Nanobody edits against a phage tail assembly protein

The target is a phage tail assembly protein from Nitrobacteraceae, possibly a single domain of it.

Target sequence: MTGPVMEVQLTQPVNIDGVAYDKLAVASLDAIARFNTAGPERVLLSMSRVFGVPRRVIRHLTNEDTQRAGDLIVQFLNDAARASRQFEI

Starting nanobody, numbered sequentially along the chain: QVQLQESGGGLVQTGGSLRLSCKASGRGYTIGIMAWSRQAPGKQREFVASISMERDTTYYSGSVKGRFTVSRDNAKETVYLQMNDLKPEDSAVYYCAAFATRRVGGELQLSLYWGRGTQVTVSS

Folding the sequences together gives this model.
């Protein structure tokens, strides 16, 4: 059984400084764990860190692609918080 | 706190295979996801694979999909990373990670814990 790739394929690719971005791939688990929702600037910076792309890439996403990227992060955090068992020693 | 202990690293030739293990232990925590990341010299630590402890949902980085398989054995509190068709660029210290929650003062807190890492070296 194979699982999905930790990526979001962009419906509207972004071109920043001659570099084309057609997908966002999760790069940092630490960034997911430290995701900061305290205001739009913090959210933008957190997403930039999670996906390892410049902030301008995040700023230029369509609303749809931003939502899809956010949904991936939310899904991961929800799975992280809904454990089925507790370790005991 | 959660303790993670990796094992199974070593030296292997290009095209070879290795299986890494990570055993989790601790009290008062619930682990929702266990994951693998790796760090090569001079590079940032990068995501490799993860698995939900509640479900068999798995995720992979694009660079390892099709070659690596993450799995779990909840009875042994252990996750595995089967690494096949290894390449020199897979050489790194591989770290086990756990996203775990605990209730503190009536509040649920999520934390990420890391193991000490195990070296994987793939020779030409």
């Amino acid at each position: 059984m194979t699982g999905p790739v930790m990526e979001v394929q962009l419906t509207q690719p972004v071109n920043i400084d001659g570099v084309a971005y057609d997908k966002l791939a999760v790069a940092s688990l630490d960034a997911i764990a430290r995701f900061n929702t305290a205001g739009p600037e913090r959210v933008l910076l957190s997403m930039s860190r999670v996906f390892g792309v410049p902030r301008r890439v995040i700023r230029h996403l369509t609303n749809e692609d931003t939502q899809r990227a956010g949904d991936l992060i939310v899904q991961f955090l929800n799975d992280a918080a809904r454990a089925s068992r507790q370790f005991e020693i | 706190q959660v303790q993670l202990q990796e094992s199974g690293g070593g030296l292997v030739q290009t095209g070879g295979s290795l299986r890494l293990s990570c055993k989790a232990s601790g009290r008062g925590y619930t682990i929702g996801i266990m994951a693998w990341s790796r760090q090569a010299p001079g590079k940032q630590r990068e995501f490799v694979a993860s698995i939900s402890m509640e479900r068999d949902t798995t995720y992979y980085s694009g660079s390892v999909k099709g070659r690596f398989t993450v799995s779990r054995d909840n009875a042994k509190e252990t996750v595995y990373l089967q690494m096949n068709d290894l390449k020199p660029e897979d050489s790194a210290v591989y770290y086990c990670a756990a996203f775990a929650t605990r209730r503190v003062g009536g509040e649920l807190q999520l934390s990420l814990y890391w193991g000490r890492g195990t070296q994987v070296t793939v020779s030409s």

Every structure and outcome here is a computed prediction, and nothing has been measured.

1. The variant carries G32→M in CDR1, where the glycine grazes target D79 and A80. It is a far poorer predicted binder than the start. No reliable pose emerges, possibly because a long side chain has no room so close to the target helix.

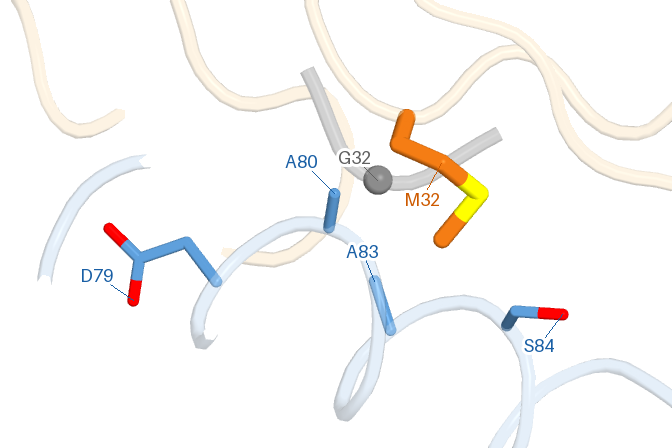
G32→M beside target D79, A80, A83 and S84, with the old side chain gray, the new one orange and target residues blue. Throughout, dashed lines are the polar contacts of just the one model drawn; the discussion ignores those that don't recur across predictions.

2. A35→F in CDR1 comes with L110→W in CDR3. The alanine lightly touches target L29, and the leucine rests on target A80. The modelled interface deteriorates sharply. The binder's placement becomes uncertain; either larger ring could crowd the interface, but their effects cannot be separated.

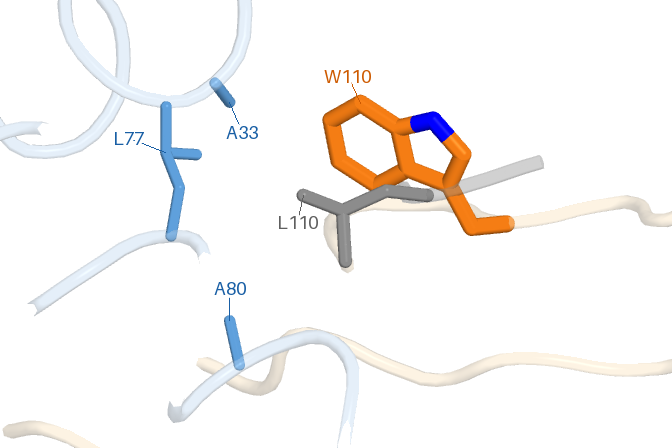
L110→W laid onto the earlier pose, with target A33, L77 and A80.

3. G32→W and I33→M alter neighbours in CDR1. G32 skims target D79 and A80, while I33 packs against both and against target F76. The pair is expected to reduce affinity greatly. There is no dependable pose, which again suggests crowding at position 32, although M33 may contribute.

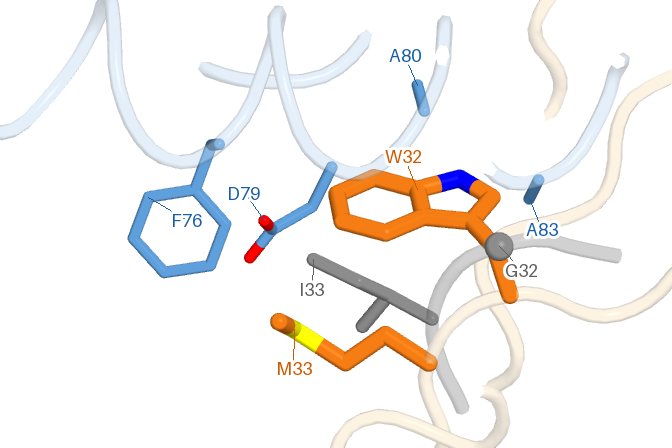
G32→W and I33→M with target F76, D79, A80 and A83.

4. I33→N puts an amide in place of the hydrocarbon lying against target F76, D79 and A80. Predicted binding is far poorer, and the complex cannot be placed with confidence. A polar group probably suits the phenyl ring and alanine methyl badly.

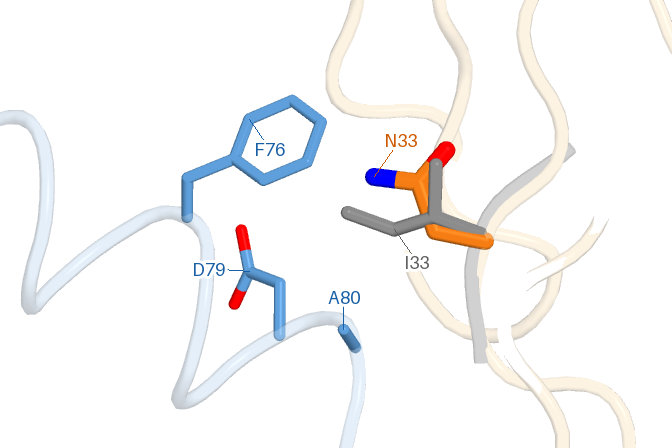
I33→N laid onto the earlier pose, with target F76, D79 and A80.

5. This variant combines Y59→L in CDR2 with L112→R in CDR3. The tyrosine contacts target P4 and M6 and hydrogen-bonds to Q75; the leucine covers target L29, D30 and A33. The modelled interface deteriorates severely, leaving no trustworthy pose. Charge on a largely nonpolar patch is a plausible cause, as is loss of the tyrosine's contacts.

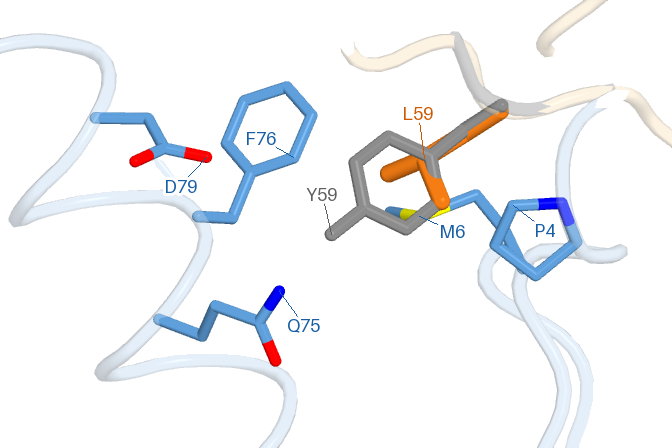
Y59→L laid onto the earlier pose, with target P4, M6, Q75, F76 and D79.

6. T30→G removes a CDR1 side chain that has no consistent target contact. The variant is a better predicted binder and becomes the best design so far. G30 brushes target A83, R85 and Q86, while binder F99 loses contact with target I32. Glycine may let CDR1 settle nearer the target's C-terminal loop.

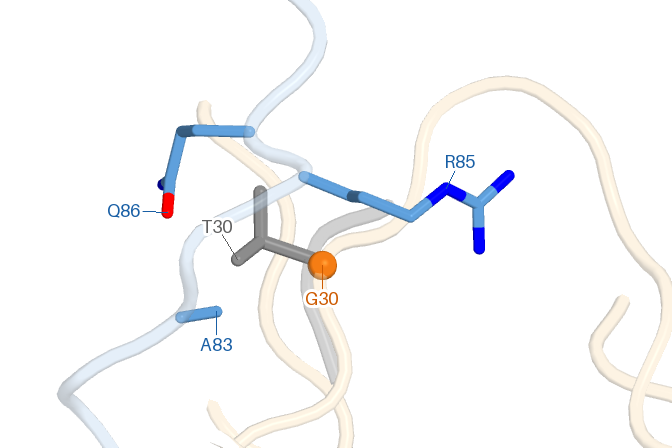
T30→G with target A83, R85 and Q86.

7. I33→N is now made with G30 in place, the isoleucine still meeting target F76, D79 and A80. The edit is expected to reduce affinity greatly. N33 keeps only F76. Binder S52 and T101 gain hydrogen bonds to target D79 and the A80 backbone, but packing is lost elsewhere, including binder W114 on target L29. The new polar contacts apparently cannot replace the nonpolar fit.

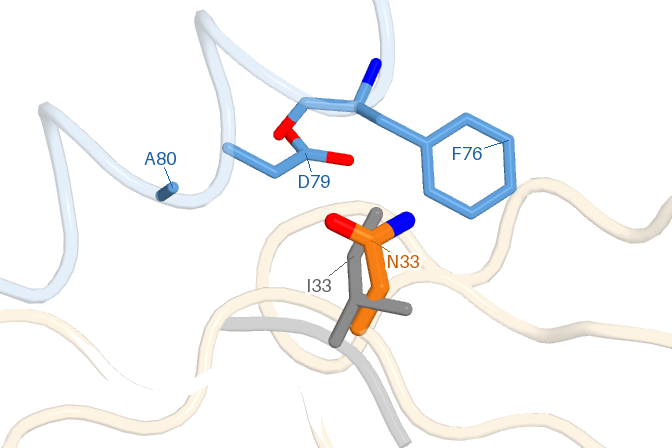
I33→N with target F76, D79 and A80.

8. F99→H changes the CDR3 ring that sits among target L29, A33, F76 and A80. The result is a far poorer predicted binder with no settled pose. Histidine is smaller and more polar, and probably cannot bridge these hydrophobic helix surfaces as phenylalanine does.

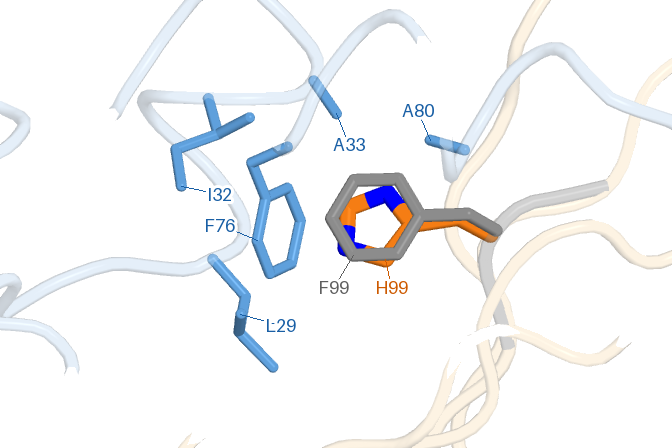
F99→H with target L29, I32, A33, F76 and A80.

9. G28→D in CDR1 accompanies R55→G in CDR2. The glycine grazes target F87 and I89; the arginine forms a salt bridge with target D79 but lies near the like charge of R82. The modelled interface deteriorates greatly. The pose shifts, D28 only brushes F87, and G55 has no lasting contact. Backbone hydrogen bonds to target D79 appear, while binder I33 leaves target A80. Either the lost salt bridge or a carboxylate beside nonpolar residues could be responsible.

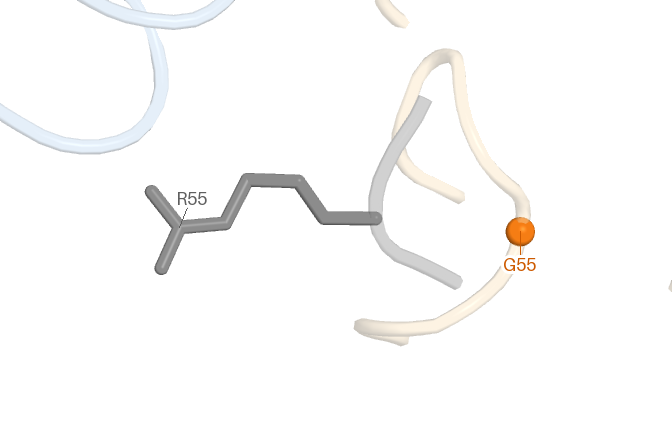
R55→G with the old binder laid onto the new pose and no target residue near enough to draw.

10. A97→L enlarges a CDR3 residue in marginal contact with target L29. A large reduction in affinity is expected. L97 does pack against L29, but binder W114 no longer does, so the leucine may displace a more useful contact.

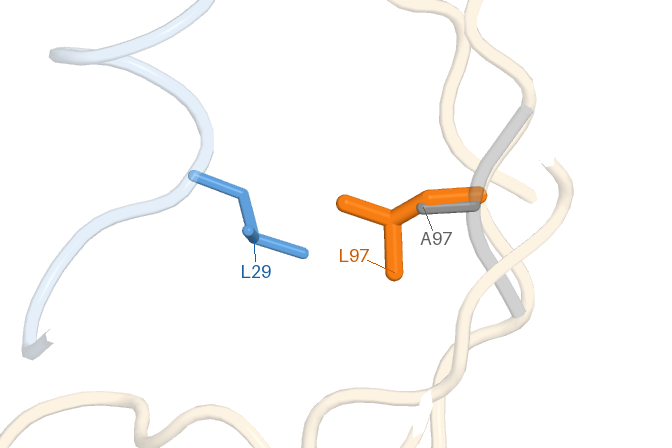
A97→L with target L29.

11. The edits are I31→V in CDR1 and V104→R in CDR3. I31 lightly touches target A83, and V104 has no regular partner on the target. Together they are expected to enhance affinity, and both are carried forward. V31 packs against target F87 and I89. Target I89 also gains contact with binder V2 and backbone hydrogen bonds with binder G28 and Y29. R104 makes no stable contact, so a closer hold on the target's tail is the likely reason, though neither edit is tested alone.

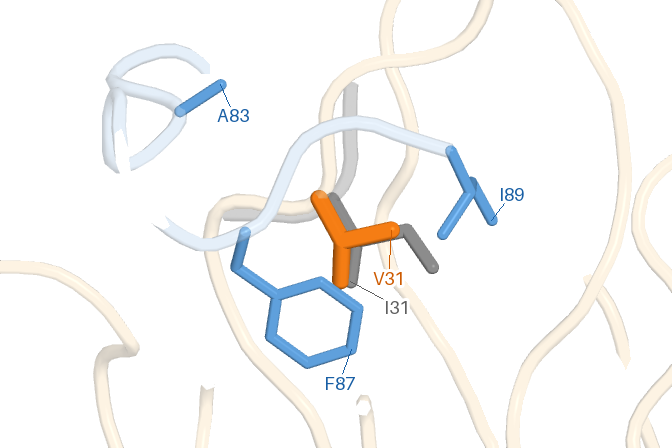
I31→V with target A83, F87 and I89.

12. E54→W replaces a CDR2 glutamate that lies against target R82 and S84 and forms a salt bridge with R82. The variant is a poorer predicted binder than the best design so far. W54 touches target D79, R82 and S84, but the salt bridge is gone and binder A24 leaves target F87. Charge pairing seems more valuable here than extra surface.

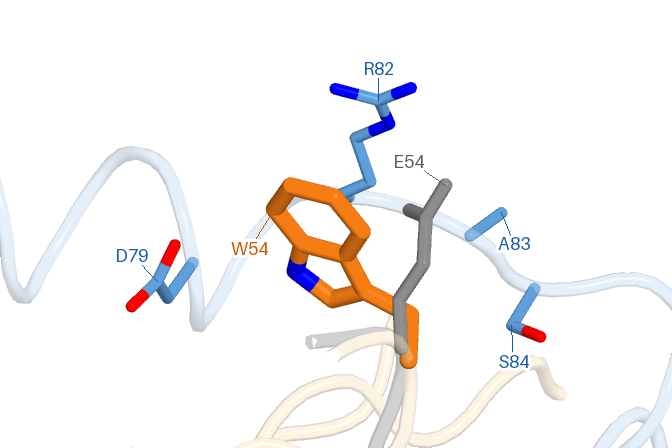
E54→W with target D79, R82, A83 and S84.

13. R27→N in CDR1 is paired with S50→N in CDR2. The arginine skims target I89, and the serine rests against target F76. Predicted binding is much poorer. With no reliable pose, the contacts do not explain the loss or show which edit causes it.

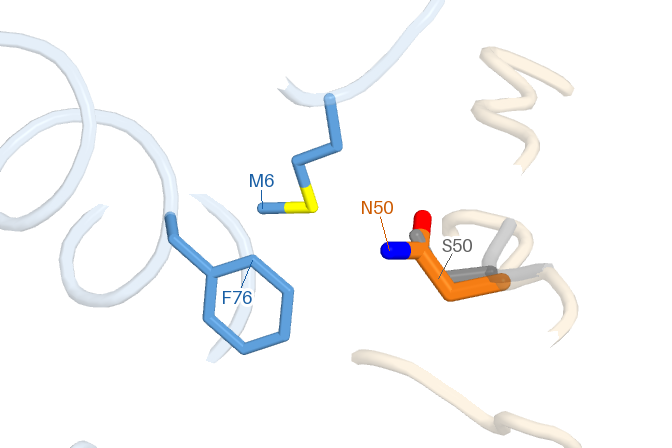
S50→N with target M6 and F76.

14. G32→S adds a small side chain where glycine just reaches target D79, A80, R82 and A83. The modelled interface deteriorates sharply. S32 packs against A80 and hydrogen-bonds to its backbone, yet binder V2, G28 and Y29 all lose their interactions with target I89. Even serine may take up enough room to disturb the pairing of CDR1 with the tail.

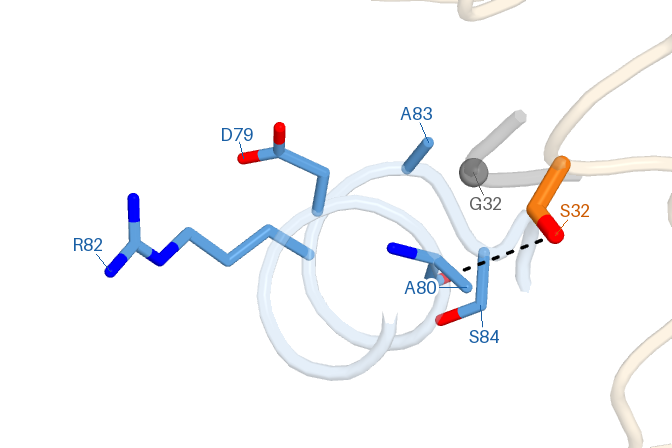
G32→S with target D79, A80, R82, A83 and S84.

15. S52→A and Y59→M both fall in CDR2. The serine contacts target D79, and the tyrosine meets target P4, M6 and L72. The modelled interface improves, and both edits are kept. A52 stays against D79, M59 retains P4 and M6, and binder F47 gains a backbone hydrogen bond with target A27. Some packing disappears, including binder S50 on target F76. The slimmer side chains may let the framework seat better, but their separate contributions are unknown.

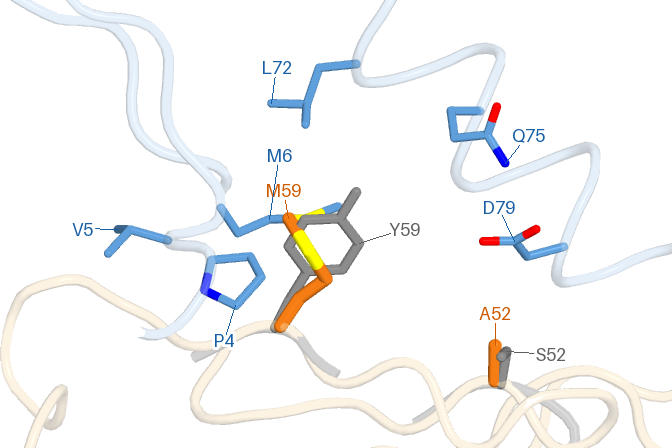
Y59→M and S52→A with target P4, V5, M6, L72, Q75 and D79.

16. I33→E and E54→K change the CDR1 isoleucine on target F76, D79 and A80 and the CDR2 glutamate paired with target R82. This is a far poorer predicted binder. In a shifted pose, E33 keeps F76 but sits near the negative D79, while K54 loses R82 and only grazes target Q86. Both edits probably introduce charge repulsion.

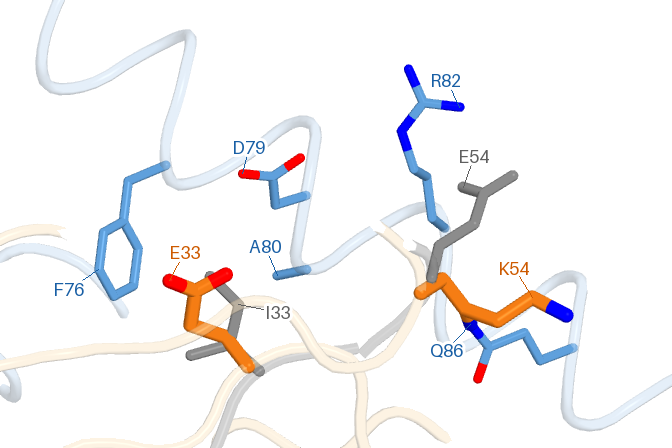
I33→E and E54→K with target F76, D79, A80, R82 and Q86.

The best design overall is variant 15, carrying T30→G, I31→V, S52→A, Y59→M and V104→R. It is a far better predicted binder than the start, and its interface is modelled with confidence.

Final sequence: QVQLQESGGGLVQTGGSLRLSCKASGRGYGVGIMAWSRQAPGKQREFVASIAMERDTTMYSGSVKGRFTVSRDNAKETVYLQMNDLKPEDSAVYYCAAFATRRRGGELQLSLYWGRGTQVTVSS

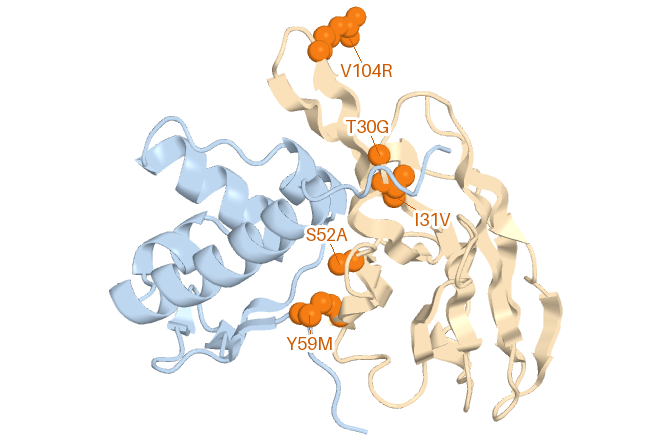
The final complex, with the target pale blue, the binder pale orange and side chains that differ from the start as orange spheres.

The predictions favor a hydrophobic core over target L29, A33, F76 and A80, supplied by binder I33, F99, L110, L112 and W114. Single edits support a nonpolar side chain most clearly at I33 and F99. Alongside, binder F47 and M59 pack against target M6, and the backbones of binder F47 and Y60 hydrogen-bond to the target backbone. At the edge, an acidic residue at binder position 54 is favored opposite target R82.

They also favor a compact CDR1, with G30, V31 and G32, that accommodates the target's tail. In the final model, target I89 lies against binder V2, V31 and E77 and pairs with the backbone of binder R27, while binder M53 meets target F87. The gains with V31, A52, M59 and R104 come only from paired edits.

The predictions argue against adding a side chain at binder position 32, bulk at 97, polar groups at 33 or 99, and loss of the negative charge at 54. A new local contact tends not to pay when established packing or backbone pairing is lost elsewhere.